Recognition of a Leptospira toxin by a minibinder

A protein surface that mixes positive, negative and nonpolar groups poses a problem of compromise, since a side chain that suits one neighbour may repel the next or deprive it of water. Such a site was presented by the motility quorum-sensing regulator/GCU-specific mRNA interferase toxin from Leptospira, where lysines, glutamates, amides and aromatic rings lay close together, mostly on helices and loops.

The target sequence, possibly a single domain of the protein, was: MEKRVCHYPLKKIKELITEGKFSITKNAQKTAIEQFGYGETEIINEVLNLHNSDFFKSMTSHNNHLLWHDVYKKEGNNYKLYIKIQISNSNTLVISFKGDESL

The starting design, a 93-residue minibinder, was: MEVLEFADKEGVSYALRPSKNNNFRVVLQMEKGKVGVRIFKNGRLESEIKLSSLSELDKKIDKLLENFSEEEKKELRKAIERLKELIEERLRQ

All structures here were predicted, and the binding outcomes were computed from their interfaces rather than measured. The binder met the site with its β-strands, reaching from the target helix bearing K26, K30 and E34, across F36 to E42, to the target's loop residue N78. Each mutant was made from, and compared with, the best design so far, called the incumbent.

1. Q29Y put an aromatic ring on the binder's third strand, where glutamine had rested against target E34. Predicted binding was essentially unchanged, and the starting design remained the incumbent. The tyrosine also lay against E34, as did binder V27, while binder E31 formed a salt bridge with target K30. These added contacts brought no evident benefit.

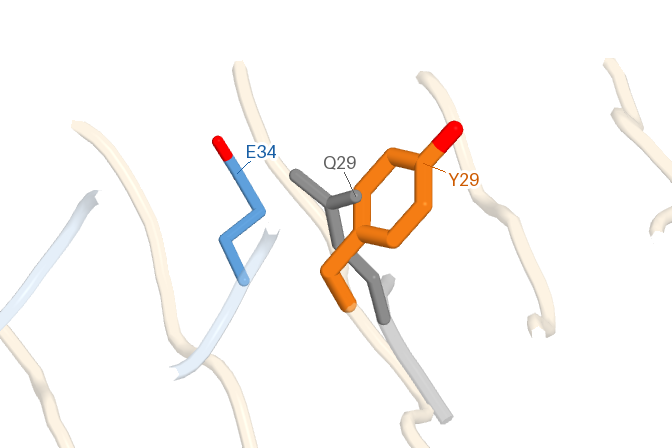
Q29Y beside target E34, with the old side chain gray, the new one orange and target residues blue. Each close-up shows one of several predicted models, with close polar atoms joined by dashes; the text counts only contacts that most of the models share.

2. F6R replaced a first-strand phenylalanine that lay across target K26, Q29 and K30. Predicted affinity fell sharply, and the mutant could not be placed reliably on the target. Lysine stems offer a nonpolar surface to a ring, so arginine probably gave up that fit while bringing positive charge toward two like charges.

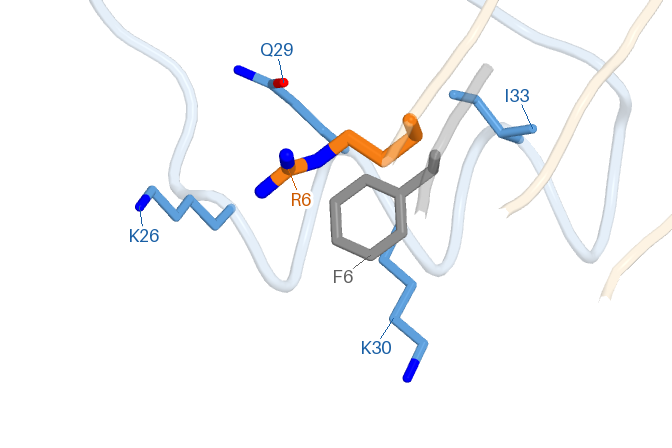
F6R with target K26, Q29, K30 and I33.

3. E31R reversed the charge of a third-strand residue that had no persistent contact with the target. Computed binding went up, and this mutant became the incumbent. R31 formed a salt bridge with target E34, which binder V27 now touched too. Removing an acid near E34 and supplying a partner for it apparently outweighed the costs: R31 sat near the positive target K30, binder D8 lost its salt bridge to that lysine, and binder L4 left target G39.

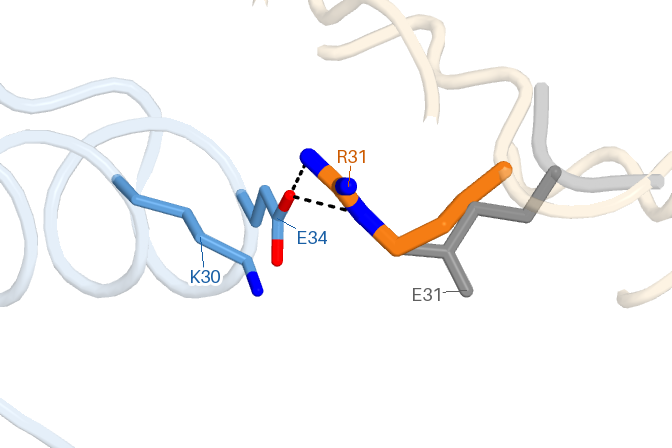
E31R with target K30 and E34.

4. R44Q shortened and neutralized a fifth-strand side chain that leaned on target N78. The mutant ranked worse and was set aside. Glutamine kept the contact and hydrogen-bonded to N78, and binder F40 reached target Q35, but binder V27 lost target E34. The new hydrogen bond may have been a poor exchange for arginine's length or charge.

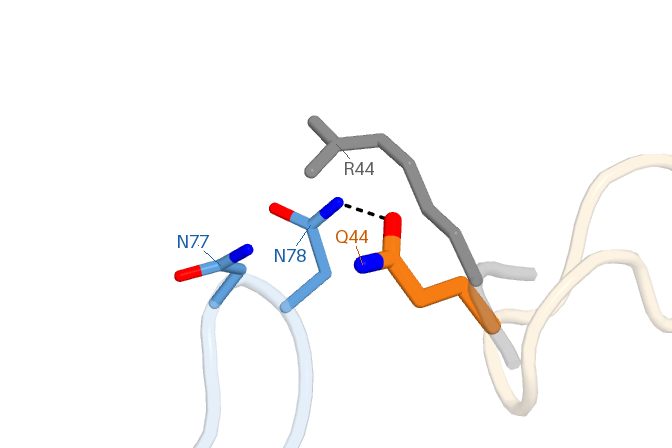
R44Q beside target N77 and N78.

5. R25F+Q29M+F40V altered the third and fourth strands. R25 had touched target G37, Y38 and E42, with a hydrogen bond to the G37 backbone and a salt bridge to E42, while Q29 met target E34 and F40 met target F36. Predicted binding was reduced. The replacements still touched G37, Y38, E34 and F36, and binder L4 and S13 gained contacts, but target E42 lost its salt bridges to binder positions 25 and 17. That loss was a plausible cause, though the mutations were not separated.

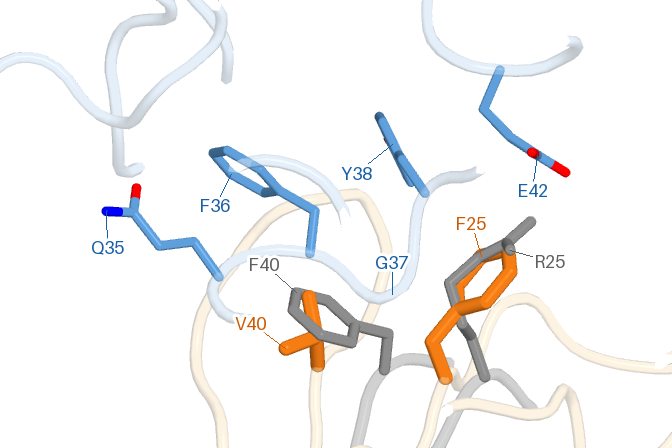
R25F and F40V with target Q35, F36, G37, Y38 and E42.

6. A15Q+R25Y+N42I changed a second-strand alanine tucked against target I33 and G37, the arginine bonded to target G37 and E42, and a loop asparagine with no lasting target contact. The combination was predicted to be severely damaging, and no dependable complex emerged. Glutamine may have crowded a close approach, or tyrosine may have failed to replace the ion pair.

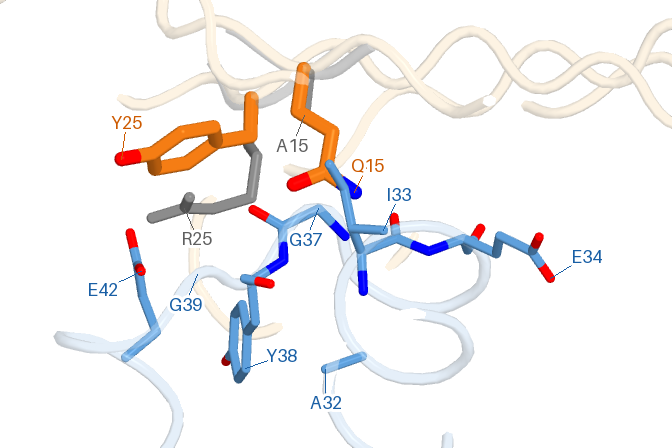
R25Y and A15Q, overlaid on the earlier design's pose, with target residues including I33, G37, Y38 and E42.

7. Q29E+N42K+E75D changed the glutamine adjoining target E34, together with loop and second-helix residues that made no regular contact. Computed binding went down steeply, leaving the binder's position uncertain. Repulsion between the new E29 and target E34 was the simplest explanation, although the other mutations could have contributed.

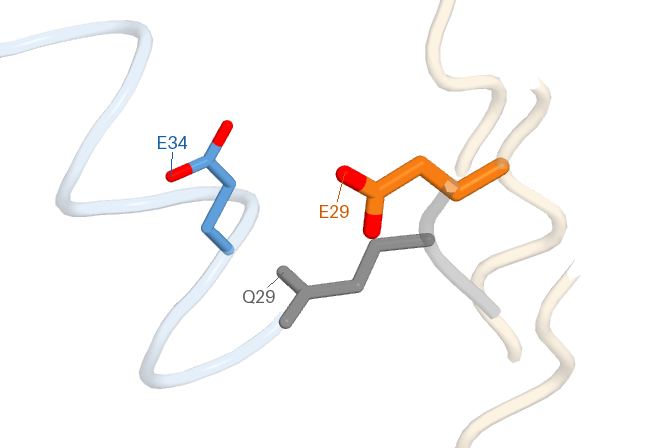
Q29E next to target E34.

8. Q29M, now on its own, exchanged the amide against target E34 for a flexible thioether. Predicted affinity rose, and the incumbent became E31R+Q29M. Methionine kept the contact with E34, and binder L4 regained target G39. A pliable nonpolar chain may have fitted the glutamate's carbon stem better than glutamine or tyrosine had. The result also pointed to R25F, F40V or both as the liability in mutant 5.

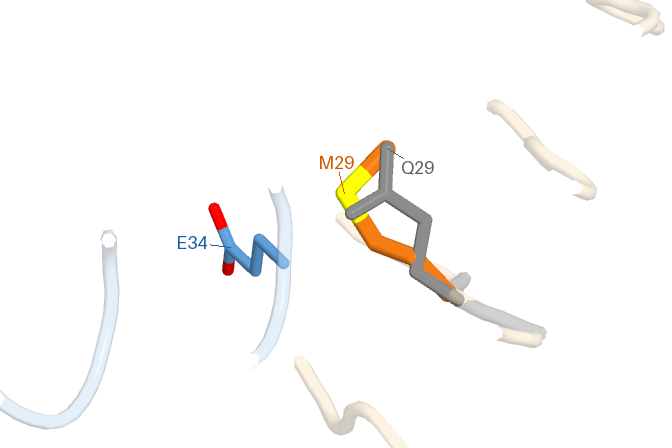
Q29M next to target E34.

9. I61T introduced a smaller, polar residue into the binder's first helix, at a position with no steady hold on the target. The mutant ranked far worse. Threonine made no contact either, yet binder R25 lost its packing against target Y38 and E42, and binder V27 left target E34, while binder R38 and F40 gained contacts with target E34 and Q35. The isoleucine may have supported the sheet from within the fold.

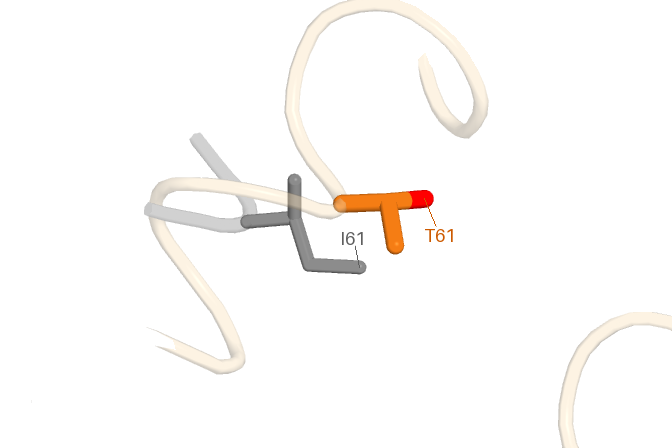
I61T, with no target residue near enough to be drawn.

10. F6W+R17K+R31V changed the ring lying on target K26, Q29 and K30, a second-strand arginine paired with target E42, and the arginine that bridged to target E34 while close to K30. Predicted binding was improved, and all three mutations passed into the incumbent. W6 extended to target I33, K17 kept the E42 salt bridge, and V31 lay against E34, which binder S13 gained and binder M29 lost. Binder D8 and E10 both paired with target K30, perhaps because the nearby positive charge was gone. This mutant alone could not apportion the credit.

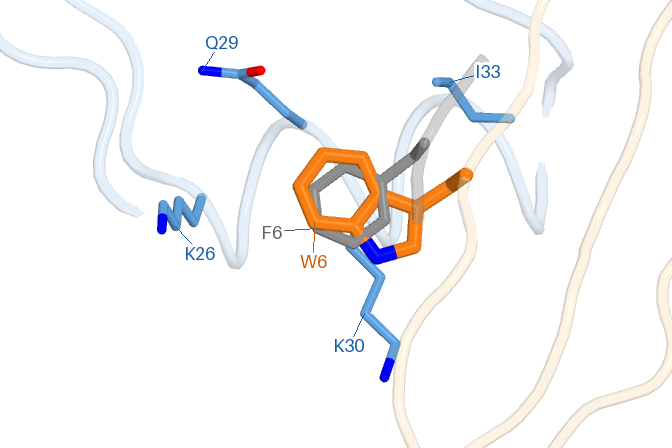
F6W with target K26, Q29, K30 and I33.

11. K17R restored arginine where lysine formed a salt bridge with target E42. The mutation was predicted to be tolerated, with no clear gain, so the incumbent kept K17. Arginine made the same bridge, although binder L4 lost touch with target I33. Either positive side chain appeared to serve, making R17K an unlikely source of the preceding improvement.

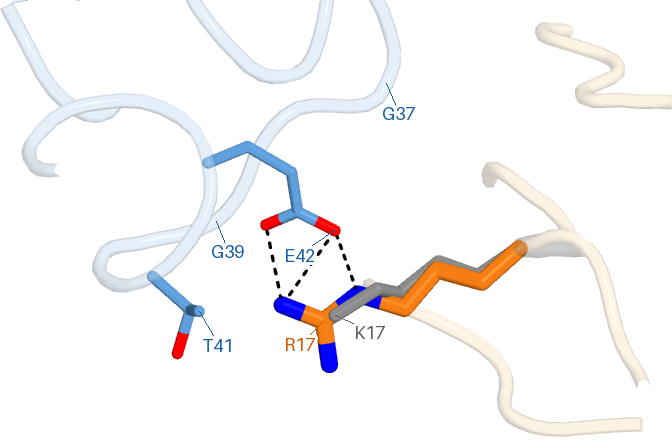
K17R with target G37, G39, T41 and E42.

12. E10Q+R25F+R44L removed three charges. E10 had paired with target K30, R25 had bonded to target G37 and E42, and R44 had lain along target N77 and N78, hydrogen-bonding to the latter. Predicted affinity fell a long way, and the model gave no trustworthy arrangement of the pair. Stripping polar partners from separate parts of the site was probably too much at once.

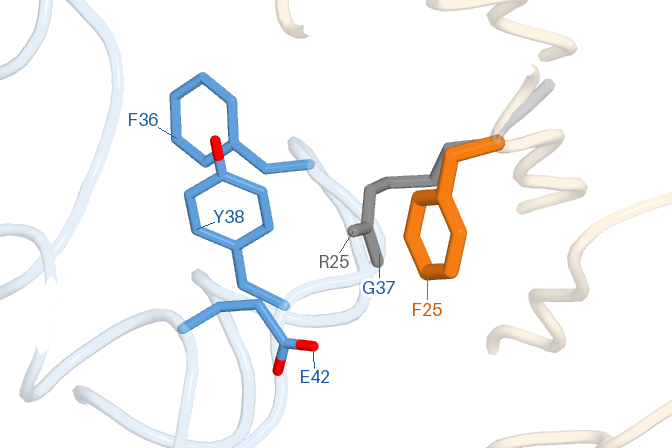
R25F, superimposed on the earlier design's pose, with target F36, G37, Y38 and E42.

13. E10Y+G36V+R44T replaced the loop partner of target K30, a fourth-strand glycine that grazed target L103, and the arginine along target N77 and N78. Predicted binding was greatly reduced. With no reliable pose to inspect, a lost salt bridge, crowding by valine and the short reach of threonine all remained possible causes.

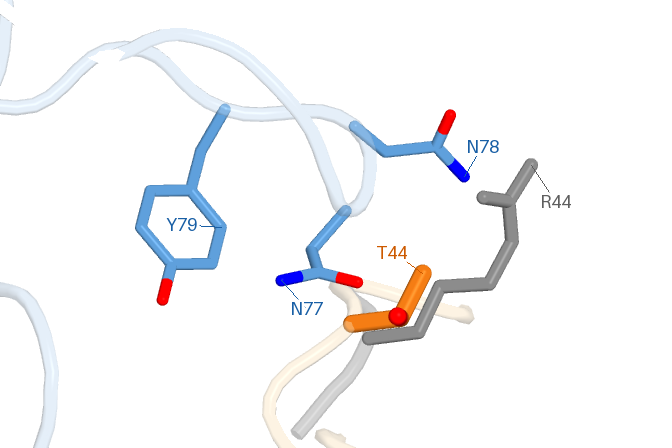
R44T, placed on the earlier design's pose, with target N77, N78 and Y79.

14. K17V+G36A+I49V changed the lysine paired with target E42, the glycine at the edge of target L103, and a fifth-strand isoleucine without a consistent contact. The mutant ranked much worse. V17 only brushed target G37, and A36 and V49 made no steady contact. Binder M29 and R38 lost target L103, binder L4 lost target I33, and binder D8 came near the like charge of target E34. The missing salt bridge was a likely contributor, though it was not isolated.

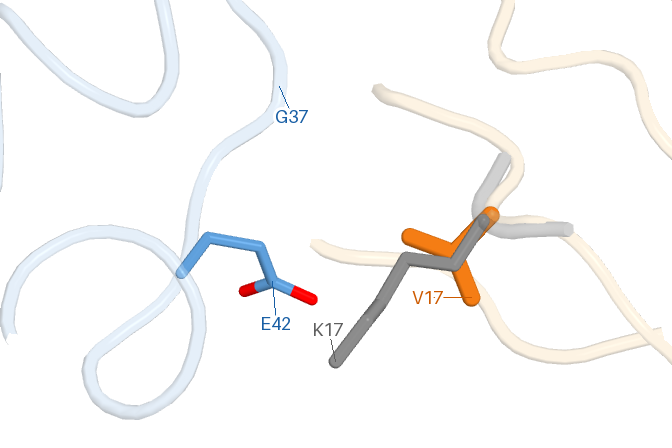
K17V with target G37 and E42.

15. E5K+W6F+M29I altered a first-strand glutamate that skimmed target I33, the tryptophan spanning target K26, Q29, K30 and I33, and the methionine now resting on target L103. Computed binding went down markedly. K5 and F6 kept their predecessors' partners, while I29 met target E34 instead. Binder S13 and V31 lost E34, and binder V27 lost target F36, suggesting that the sheet sat less snugly.

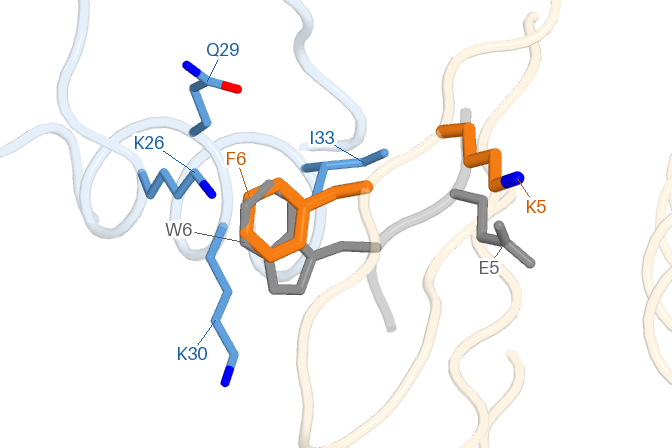
W6F and E5K with target K26, Q29, K30 and I33.

16. W6F alone reduced the size of the ring over target K26, Q29, K30 and I33. It was predicted to be strongly damaging. Phenylalanine reached the same residues, but binder L4, S13 and V27 lost target I33, E34 and F36, respectively. The broader indole probably helped seat the neighbouring strands. This single reversal supported a substantial role for tryptophan in mutant 10, and could have accounted for mutant 15.

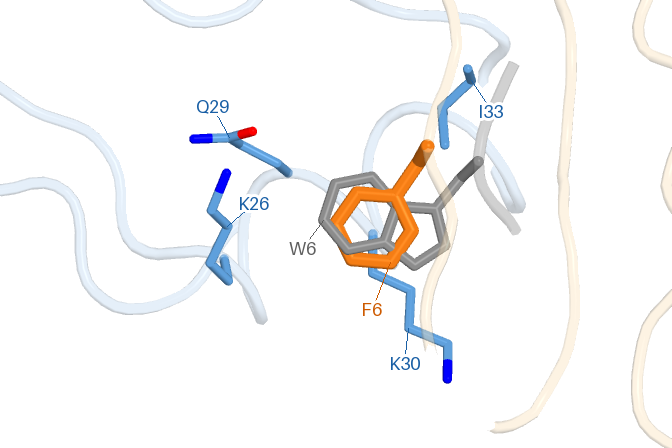
W6F with target K26, Q29, K30 and I33.

17. R44H put a compact ring in place of the arginine that touched target N77 and N78 and hydrogen-bonded to N78. Predicted affinity fell steeply. Histidine retained only N77, and the backbone hydrogen bond between binder L45 and target N77 disappeared. Arginine's long reach may have held this loop in position for main-chain pairing, consistent with the earlier decline with glutamine.

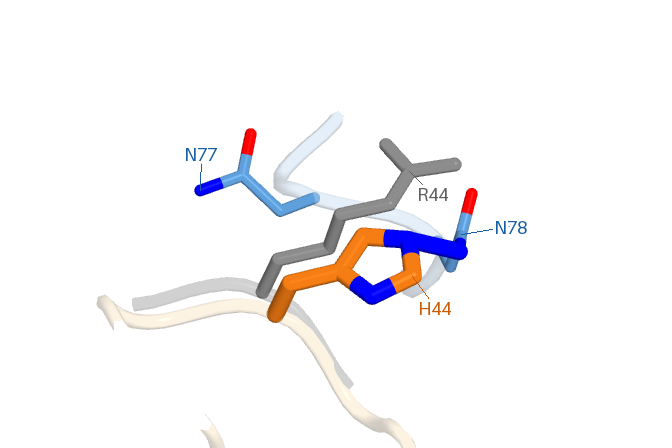
R44H beside target N77 and N78.

18. L45Y enlarged a fifth-strand residue that rested on target N78 and used its backbone to hydrogen-bond with target N77 and N78. The mutant ranked worse. Tyrosine preserved those interactions and added target Y79, but binder M29 and K50 both lost target L103. Accommodating the ring may have shifted the binder away from that leucine.

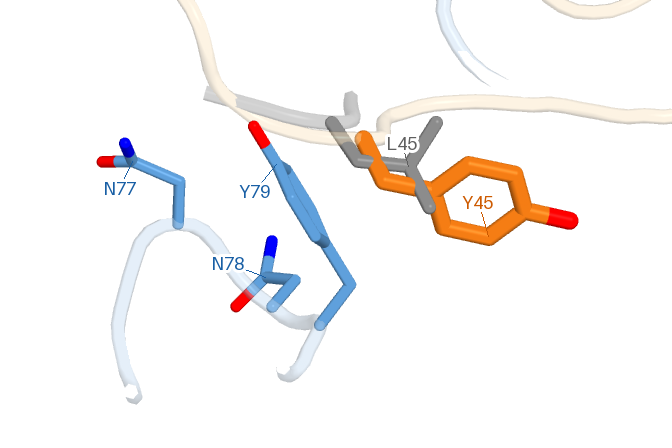
L45Y with target N77, N78 and Y79.

19. W6D substituted a small acid for the indole covering target K26, Q29, K30 and I33. Predicted binding was heavily reduced. Aspartate touched only K30 and I33, and binder K17, V27 and M29 lost target E42, F36 and L103, respectively. Although its charge complemented the nearby lysines, it formed no salt bridge with them. As with arginine here, charge seemed unable to replace a broad aromatic face.

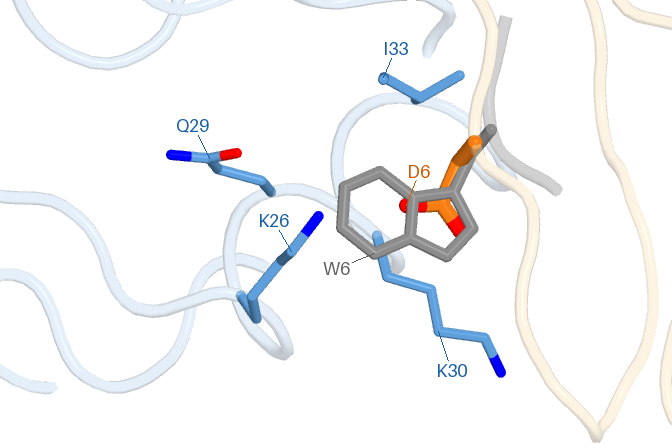
W6D with target K26, Q29, K30 and I33.

The best design overall was mutant 10, which differed from the start by F6W+R17K+Q29M+E31V. It ranked far better than the starting design, and its interface was predicted with confidence.

Its sequence was: MEVLEWADKEGVSYALKPSKNNNFRVVLMMVKGKVGVRIFKNGRLESEIKLSSLSELDKKIDKLLENFSEEEKKELRKAIERLKELIEERLRQ

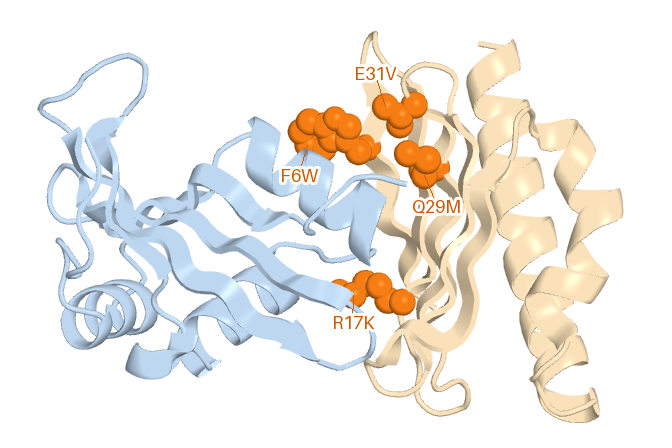
The final complex, with the target pale blue, the binder pale orange and side chains that differ from the start as orange spheres.

The predictions favored a large aromatic residue at binder position 6, lying across target K26, Q29, K30 and I33, with tryptophan preferred to phenylalanine. Around it, the best design placed the acids D8 and E10 against target K30, and the bases K17 and R25 against target E42. Lysine and arginine served about equally at position 17. R25 also hydrogen-bonded to the target G37 backbone, beside the small binder A15, although both positions were varied only in combinations.

Elsewhere the favored binder used nonpolar side chains of moderate size, with V27 and V31 against target E34 and M29 against target L103, while its F40 met target F36 and Y79. At the target's N77 and N78 loop, the predictions favored arginine at binder position 44 and leucine at 45, with the backbone hydrogen bonds intact.

They disfavored a charge of either sign at binder position 6, shorter residues at 44, tyrosine at 45 and threonine in place of the helical I61. Combined mutants also cautioned, less decisively, against an acid at 29, added bulk at 15 or 36, and loss of the positive charge at 17 or 25. A new local contact was no guarantee of higher predicted affinity, particularly when contacts elsewhere on the sheet were given up.